Designing a minibinder against an SRPBCC family protein

The site on this SRPBCC family protein from Pseudolysinimonas sp. poses a problem of mixed chemistry. Its helices expose greasy aliphatic and aromatic side chains, while positively charged arginines stand nearby. A binder has to cover the oily surface and also accommodate charges that are costly to take out of water.

Target sequence: MRTRSASASGFVAMGIERAFPNITTHDPTRFYPKDGVLPAVVAVRDQTGAWDAVGQSRQLVLSDRSTVIETLTVVNSPDVFGYRLTDFTGLFGTLVAWAESEWRFTSVNGGTSIVWRYSYTARTGWGLVVGAIVRFAWAPYMRKVLPPILASVENLRA

Starting binder, 65 residues: NPKKQIVILASTIISQYYYDKANGLADLDADVDVDEDDAGLSTKEAFEKSIEKLKKFYKKLKKSL

Co-folded model of the target and the binder:
């Protein structure tokens, strides 16, 4: 199986101890619109817990009626937050075996630096298609959606 | 039919790429892992090679329908 990764980075004018919980618990239905071949996140089902501990999971419902399970794999506050995406249904279920995501937070002068990474592991035979999705759709998408997420958190500091 | 949906997906990615390129909207700042096949290529060259591979794959998959 082939794996492809992408990342985006940003900054929030907020201390790391406050930035971490506010960024990691953002509402996914607010910040992940439909974009080209990428469906929107439209609902969350069956979330276990407050989204603050390893092993908590939820189902995301997408605008194309597909779903995916998110499970927290790393919660090392205030530095690292990671999750794994499994059980994609629909078209992505044919293409993607699993995905992984990680948010890294670093205290810097004036606030917090964020690096957000995603990797997709394609099912056998679909590596070219998944690689193209990551390179031409997912990577630009991360750069488009990260700023509104961070802006929403900055608005809380007032 | 997943193959038919994937053909449509691939054609959409290809069409959007050429639209963005023609309009100066290509995103060269995207941080994507370098493929073994991309060694020694600029970001622009890697993108062009990737899109040409996708076009070949698209044509083969379309014929298999």
């Amino acid at each position: 199986m082939r794996t492809r990764s992408a990342s985006a980075s940003g900054f929030v004018a907020m201390g790391i101890e406050r930035a971490f919980p506010n960024i990691t618990t953002h509402d996914p239905t607010r910040f992940y619109p439909k974009d080209g071949v990428l469906p929107a996140v439209v609902a969350v089902r069956d979330q276990t817990g407050a989204w603050d501990a390893v092993g908590q999971s939820r189902q995301l419902v997408l605008s194309d009626r597909s779903t995916v399970i998110e499970t927290l794999t790393v919660v090392n506050s205030p530095d690292v937050f990671g999750y794994r995406l499994t059980d994609f249904t629909g078209l992505f279920g044919t293409l993607v075996a699993w995905a992984e995501s990680e948010w890294r937070f670093t205290s810097v002068n004036g606030g917090t630096s964020i690096v957000w990474r995603y990797s997709y592991t394609a099912r056998t035979g679909w590596g070219l298609v998944v690689g193209a999705i990551v390179r031409f759709a997912w990577a630009p998408y991360m750069r488009k959606v990260l700023p509104p997420i961070l802006a929403s958190v900055e608005n809380l500091r007032a | 039919n997943p193959k038919k949906q994937i053909v449509i997906l691939a054609s959409t990615i290809i069409s959007q790429y050429y639209y963005d390129k023609a309009n100066g909207l290509a995103d060269l700042d995207a941080d994507v892992d370098v493929d073994e096949d991309d060694a020694g290529l600029s970001t622009k060259e890697a993108f062009e090679k990737s899109i040409e591979k996708l076009k070949k794959f698209y044509k083969k998959l379309k014929k298999s329908l």

All structures and outcomes here are computed, with no measured affinity behind them. The binder has two helices joined by a long loop. At each step, a script makes one or more substitutions in the reference, meaning the best design so far, and the variant is compared with it.

What happens with serine in place of Asp35, in the binder's loop?

Result: The variant ranks far lower, and the starting design remains the reference. Asp35 lies against the target's Arg4 and forms a salt bridge with it, whereas the serine variant has no reliable bound arrangement. Serine is shorter and uncharged, so losing the charge pair is the likely cause.

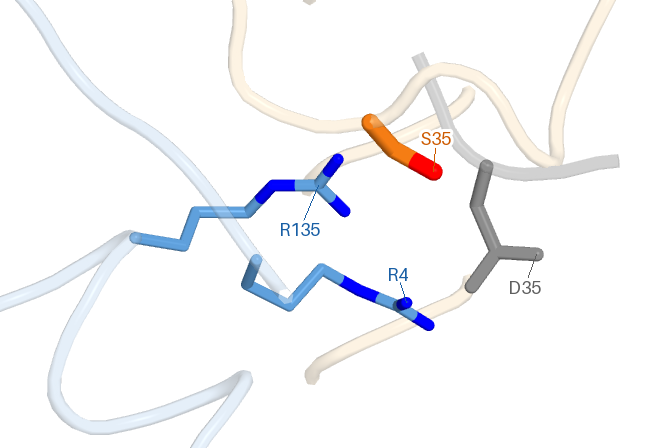
Serine in place of Asp35 near target Arg4 and Arg135, overlaid on the earlier pose, with the old side chain gray, the new one orange and target residues blue. Throughout, dashed lines are the polar contacts of just the one model drawn; some don't hold up in repeat predictions, and the text doesn't count them.

How does the binder fare with isoleucine in place of Val32 and methionine in place of Asp33 in the loop, plus lysine in place of Ile51 and isoleucine in place of Leu61 in the second helix?

Result: Predicted affinity is much lower, and the set is dropped. In the reference, Val32 touches target Arg135, Asp33 hydrogen-bonds to Ser5, and Ile51 and Leu61 rest on Phe136 and Trp126 respectively. The variant cannot be placed with confidence. A lysine charge beside Phe136 could be costly, but no substitution is tested alone.

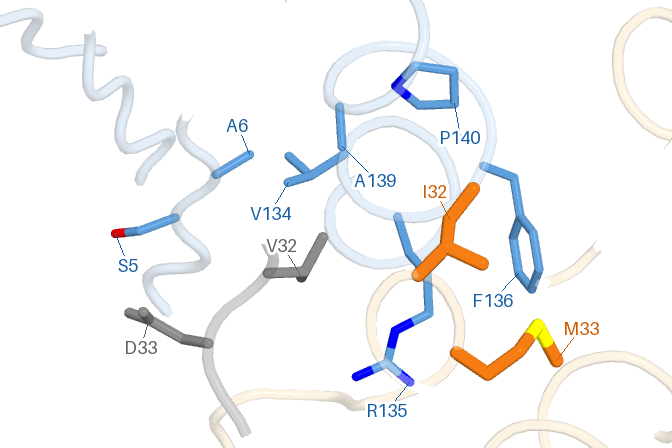
Isoleucine in place of Val32 and methionine in place of Asp33, overlaid on the earlier pose near target Ser5, Arg135 and Phe136.

What about valine in place of Ile13, in the first helix?

Result: This is predicted to be strongly deleterious, so isoleucine stays. Ile13 nestles among target Val37, Ala132, Ile133 and Phe136, while with valine no dependable complex emerges. Valine is also hydrophobic and branched but has one carbon fewer, which suggests that this patch needs reach as well as greasiness.

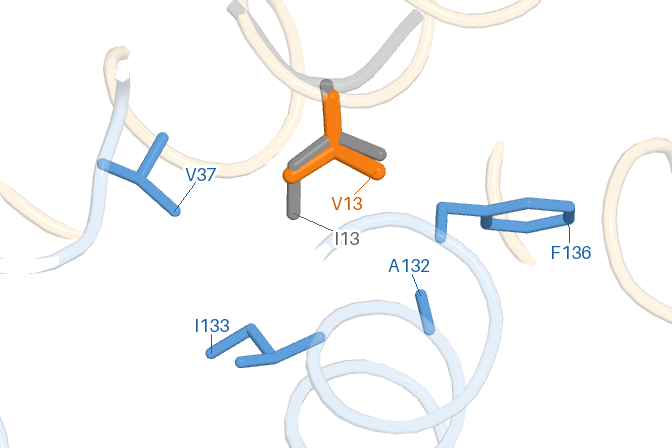
Valine in place of Ile13, with target Val37, Ala132, Ile133 and Phe136.

What follows from proline in place of Asp33, in the loop?

Result: The variant ranks higher and becomes the reference. Asp33 hydrogen-bonds to target Ser5, including a backbone-to-backbone bond, whereas proline lacks a backbone NH and only grazes Arg135. Binder Asp31 also loses its backbone bond to Ser7, Asp27 its salt bridge with Arg143, and Val32 its contact with Arg135, while Leu54 gains target Val129. These contacts do not readily explain the gain. Proline may restrict the loop to a more suitable shape.

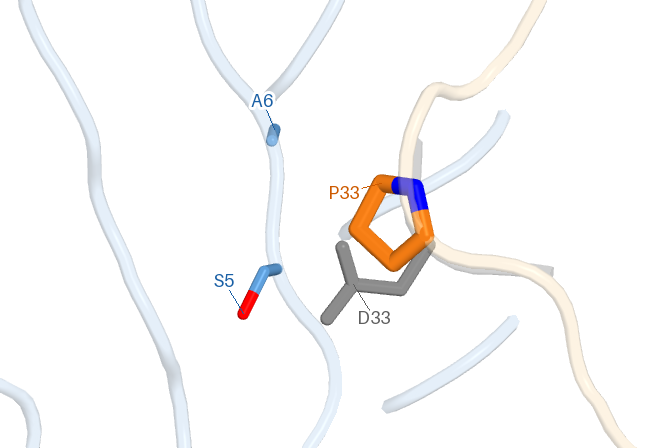
Proline in place of Asp33, with target Ser5 and Ala6.

What is the effect of leucine in place of Ile6 in the first helix, lysine in place of Asp27 in the loop, and leucine in place of Ala46 and valine in place of Leu54 in the second helix?

Result: The modelled interaction gets much weaker, and the reference stands. Ile6 sits among target Leu91, Leu95, Trp126 and Val129, and Leu54 covers Val129 and Ala132. Asp27 brushes Arg143, and the backbone of Ala46 hydrogen-bonds to Arg135. The variant's position is uncertain, so reshaped packing and a lysine near an arginine are both possible causes.

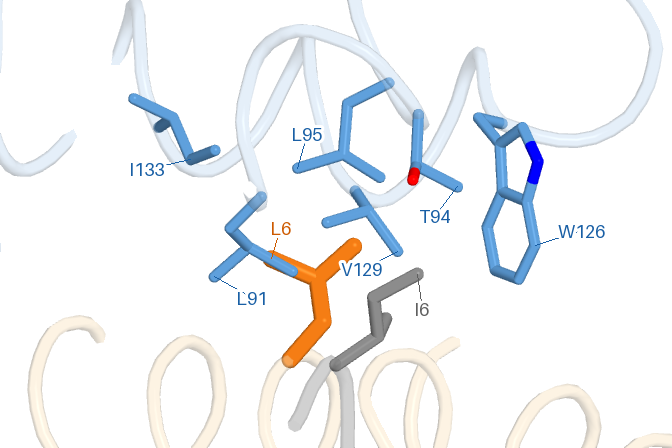
Leucine in place of Ile6, overlaid on the earlier pose with target Leu91, Leu95, Trp126 and Val129.

How does glutamate do in place of Phe57, in the second helix?

Result: It is predicted to weaken binding sharply and is discarded. Phe57 spreads its ring across target Trp126, Leu128 and Val129. With glutamate, no trustworthy binding mode is found, probably because a broad nonpolar surface gives way to a charge that these residues cannot offset.

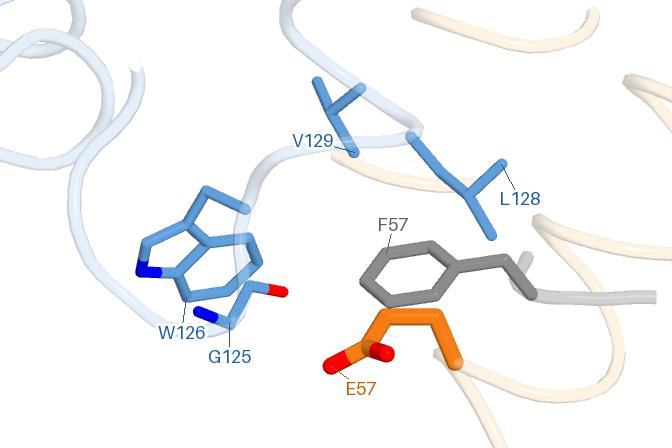
Glutamate in place of Phe57, overlaid on the earlier pose with target Trp126, Leu128 and Val129.

What comes of valine in place of Ala10, in the first helix?

Result: The substitution is predicted to be neutral, and alanine is kept. Ala10 has no lasting contact with the target, while the larger valine reaches Val129. However, binder Leu54 loses Val129 and Pro2 loses target Thr94, so the packing seems to be redistributed without net gain.

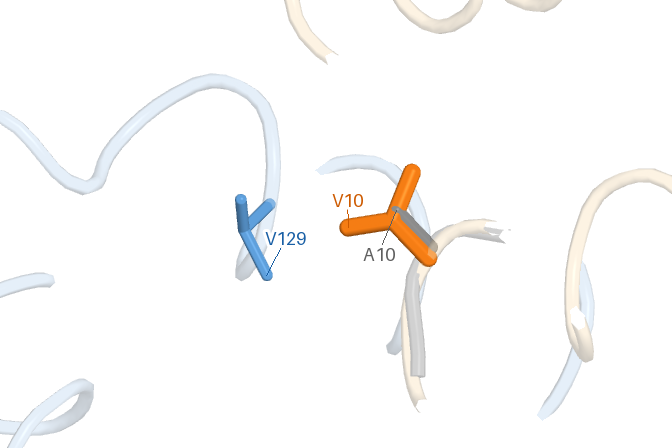
Valine in place of Ala10, with target Val129.

What happens with valine in place of Thr12 and arginine in place of Ile13 in the first helix, asparagine in place of Asp29 in the loop, and glycine in place of Ser50 in the second helix?

Result: The combination ranks far lower and is set aside. Thr12 touches target Val37, Ile13 meets Ala132, Ile133 and Phe136, Ser50 touches Phe136, and Asp29 has no regular partner. No convincing complex forms in the prediction. Arginine in the oily patch that already disfavors valine is a plausible cause, though glycine may also loosen the helix.

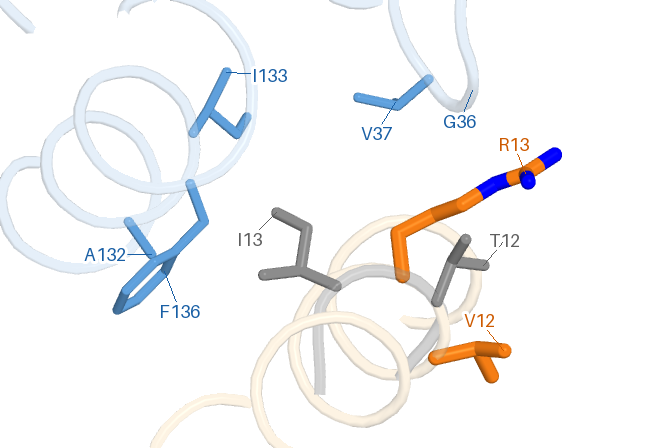
Arginine in place of Ile13 and valine in place of Thr12, with target Val37, Ala132, Ile133 and Phe136.

And glutamate in place of Leu54, in the second helix?

Result: Predicted affinity is far lower, so leucine remains. Leu54 lies on target Val129 and Ala132, and the glutamate variant finds no well-defined placement. Neither target side chain can hydrogen-bond to a carboxylate, so the charge would probably lose water and get little in return.

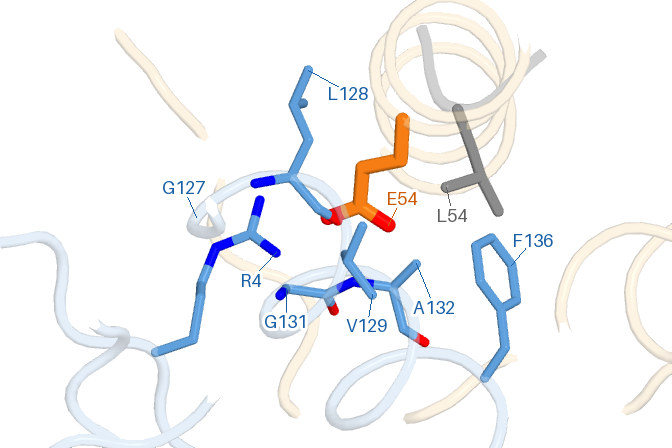
Glutamate in place of Leu54, overlaid on the earlier pose with target Leu128, Val129 and Ala132.

What do valine in place of Ala30 and lysine in place of Asp31 in the loop do, together with asparagine in place of Phe47 and tyrosine in place of Ser50 in the second helix?

Result: The set is predicted to be beneficial, and all four substitutions enter the reference. Where Ser50 touches only target Phe136, Tyr50 lies against Arg4, Leu128, Gly131, Ala132, Arg135 and Phe136. It also hydrogen-bonds to Arg4 and to the backbone of Leu128 and Ala132. Asn47 keeps the contact of Phe47 with Phe136 and exchanges packing against Arg135 for a hydrogen bond.

Val30 skims target Ala139 and Arg143, which Ala30 does not steadily reach, and position 31 stays unengaged. Binder Val32 regains Arg135, while Ala46 loses its bond to it and Leu54 loses Val129. Tyrosine's ring and hydroxyl suit this mixed surface and may drive the gain, but its share is not isolated.

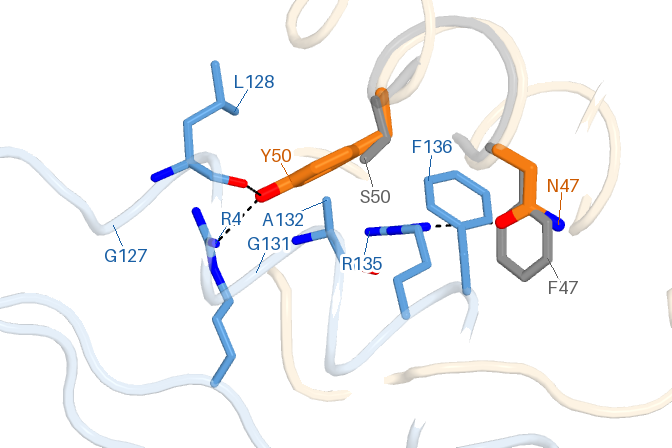
Tyrosine in place of Ser50 and asparagine in place of Phe47, with target Arg4, Leu128, Ala132, Arg135 and Phe136.

How does the design respond to glutamate in place of Gln5, in the first helix?

Result: It ranks about the same, and glutamine is retained. Both side chains touch target Leu91. They are nearly identical in shape, and the new charge can presumably stay in water.

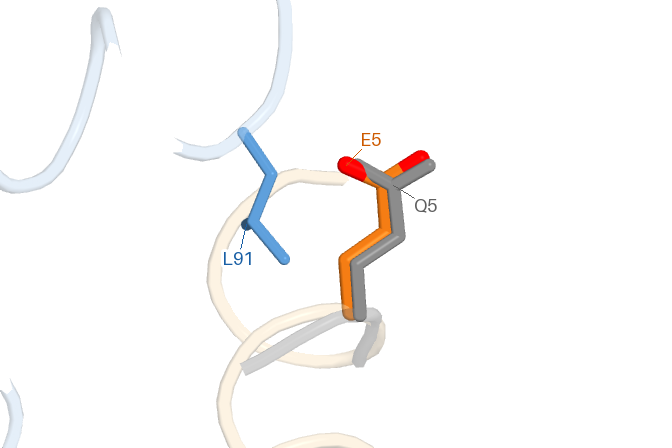
Glutamate in place of Gln5, with target Leu91.

What about alanine in place of Pro2 in the first helix, asparagine in place of Asp27 in the loop, and alanine in place of Tyr50 and lysine in place of Leu54 in the second helix?

Result: Together they are predicted to be highly deleterious, and none is kept. Pro2 touches target Thr94, Asp27 now lacks a stable partner, Tyr50 reaches from Arg4 to Phe136, and Leu54 covers Ala132. The variant's docking is unresolved. Removing the tyrosine ring could account for this, as could another charge at position 54.

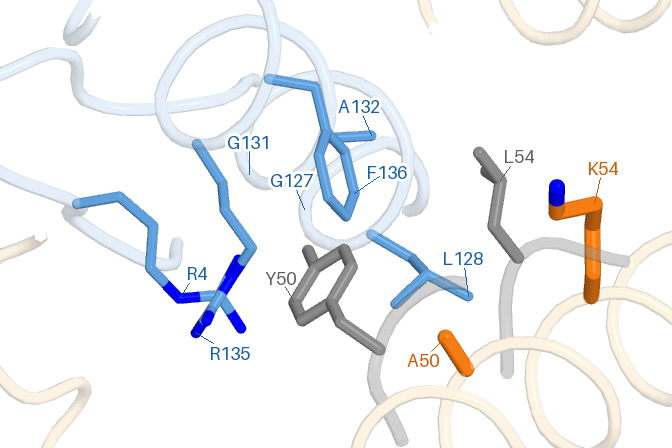
Alanine in place of Tyr50 and lysine in place of Leu54, overlaid on the earlier pose with target Arg4, Leu128, Ala132 and Phe136.

What follows from glutamate in place of Gln5 and proline in place of Ile6 in the first helix, valine in place of Ala26 in the loop, and serine in place of Tyr50 in the second helix?

Result: The modelled interaction becomes far weaker, leaving the reference unchanged. No credible bound structure emerges. Glutamate beside target Leu91 is neutral alone, and Ala26 makes no consistent contact, so suspicion falls on the other two. Proline may distort the helix where Ile6 meets target Leu95 and Trp126, and serine cannot span Tyr50's surface, although earlier references manage with it.

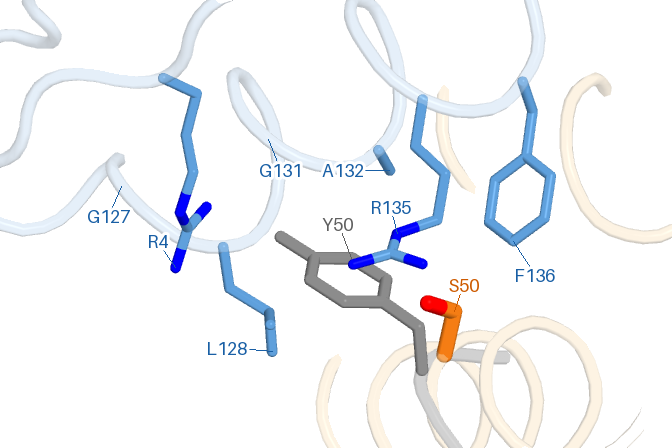
Serine in place of Tyr50, overlaid on the earlier pose with target Arg4, Leu128, Ala132 and Arg135.

What happens with asparagine in place of Asp35, glutamine in place of Asp37 and lysine in place of Asp38 in the loop, plus isoleucine in place of Phe57 in the second helix?

Result: The variant ranks lower and is not carried forward. Asp35 forms salt bridges with target Arg2 and Arg4, Asp37 with Arg2, and Asp38 with Arg135, but none of their replacements holds a contact. Ile57 keeps Leu128 and gives up Trp126 and Val129. Binder Glu36 now pairs with Arg135 and Leu54 reaches Leu128, apparently too little to make up for the lost charges and ring.

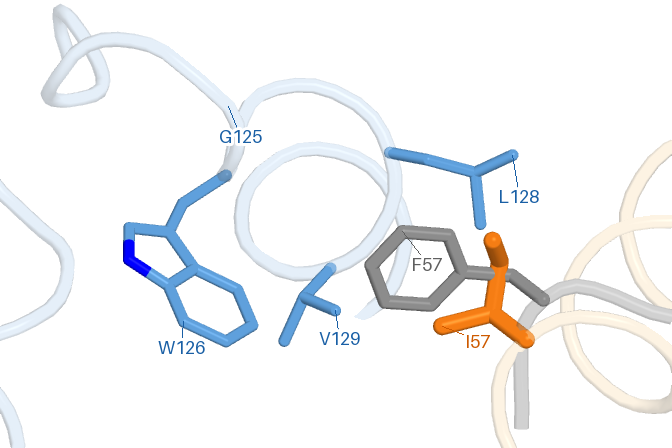
Isoleucine in place of Phe57, with target Trp126, Leu128 and Val129.

How does the binder fare with tyrosine in place of Pro2 and phenylalanine in place of Tyr17 in the first helix, glutamate in place of Asp37 in the loop, and phenylalanine in place of Leu54 in the second helix?

Result: Predicted affinity is essentially unchanged, and the reference stays. Position 2 shifts from target Thr94 to Gly90 and Leu91, and Phe17 keeps the contact of Tyr17 with Phe136. Phe54 adds Leu128 and Val129 to Ala132, but Glu37 trades the Arg2 salt bridge for glancing contact with Arg2 and Arg4. With small packing shifts elsewhere, gains and losses may cancel.

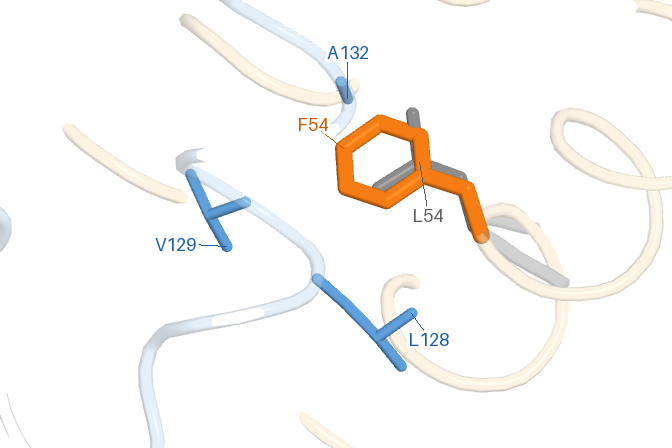
Phenylalanine in place of Leu54, with target Leu128, Val129 and Ala132.

What is the effect of glutamate in place of Ile6, in the first helix?

Result: It is predicted to weaken binding, and isoleucine stays. Glutamate keeps target Leu91 and Trp126 and hydrogen-bonds to Thr94, but loses Leu95 and Val129. Binder Leu9 picks up Val129, while Gln5 loses Leu91 and Ile13 loses Ile133. The new hydrogen bond probably cannot repay the cost of a charge in a nonpolar cluster.

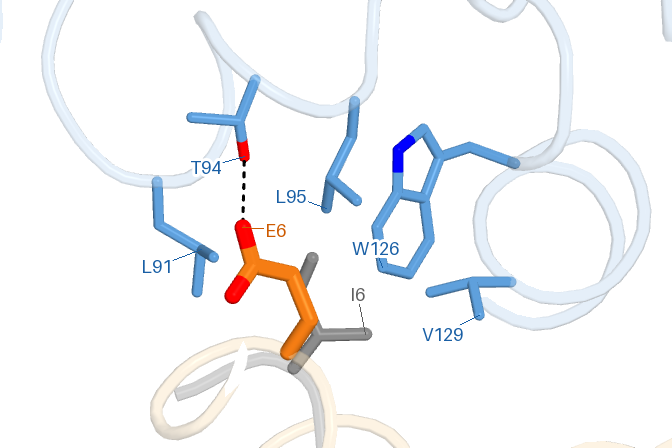
Glutamate in place of Ile6, with target Leu91, Thr94, Leu95, Trp126 and Val129.

The best design overall carries Val30, Lys31, Pro33, Asn47 and Tyr50. It ranks far higher than the start, and its interface is predicted with confidence.

Final sequence: NPKKQIVILASTIISQYYYDKANGLADLDVKVPVDEDDAGLSTKEANEKYIEKLKKFYKKLKKSL

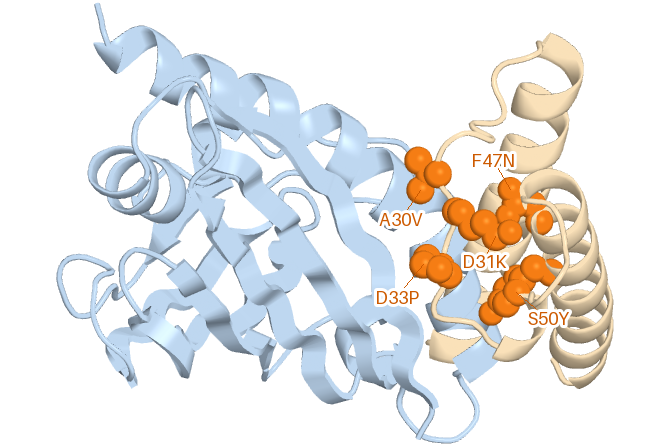
The final complex, with the target pale blue, the binder pale orange and side chains that differ from the start as orange spheres.

The predictions favor a binder with well-fitted nonpolar side chains on both helices. In the first, Ile6 covers the target's Leu91, Leu95, Trp126 and Val129, and Ile13 meets Ala132, Ile133 and Phe136. In the second, Leu54 lies on Ala132, and the ring of Phe57 spans Trp126, Leu128 and Val129. Leu9, Tyr17, Ile51 and Leu61 extend this surface, though none is tested alone.

Toward the target's Arg2, Arg4 and Arg135, the predictions favor acidic loop residues at binder positions 35, 37 and 38, with the clearest evidence for Asp35. They also favor proline at 33 and, as part of a group, tyrosine at 50 with asparagine at 47, which combine packing with hydrogen bonds. The changes to avoid are shortening Ile13, stripping the loop of the acids that meet those arginines, and putting charge into the oily contacts at positions 6, 54 and 57.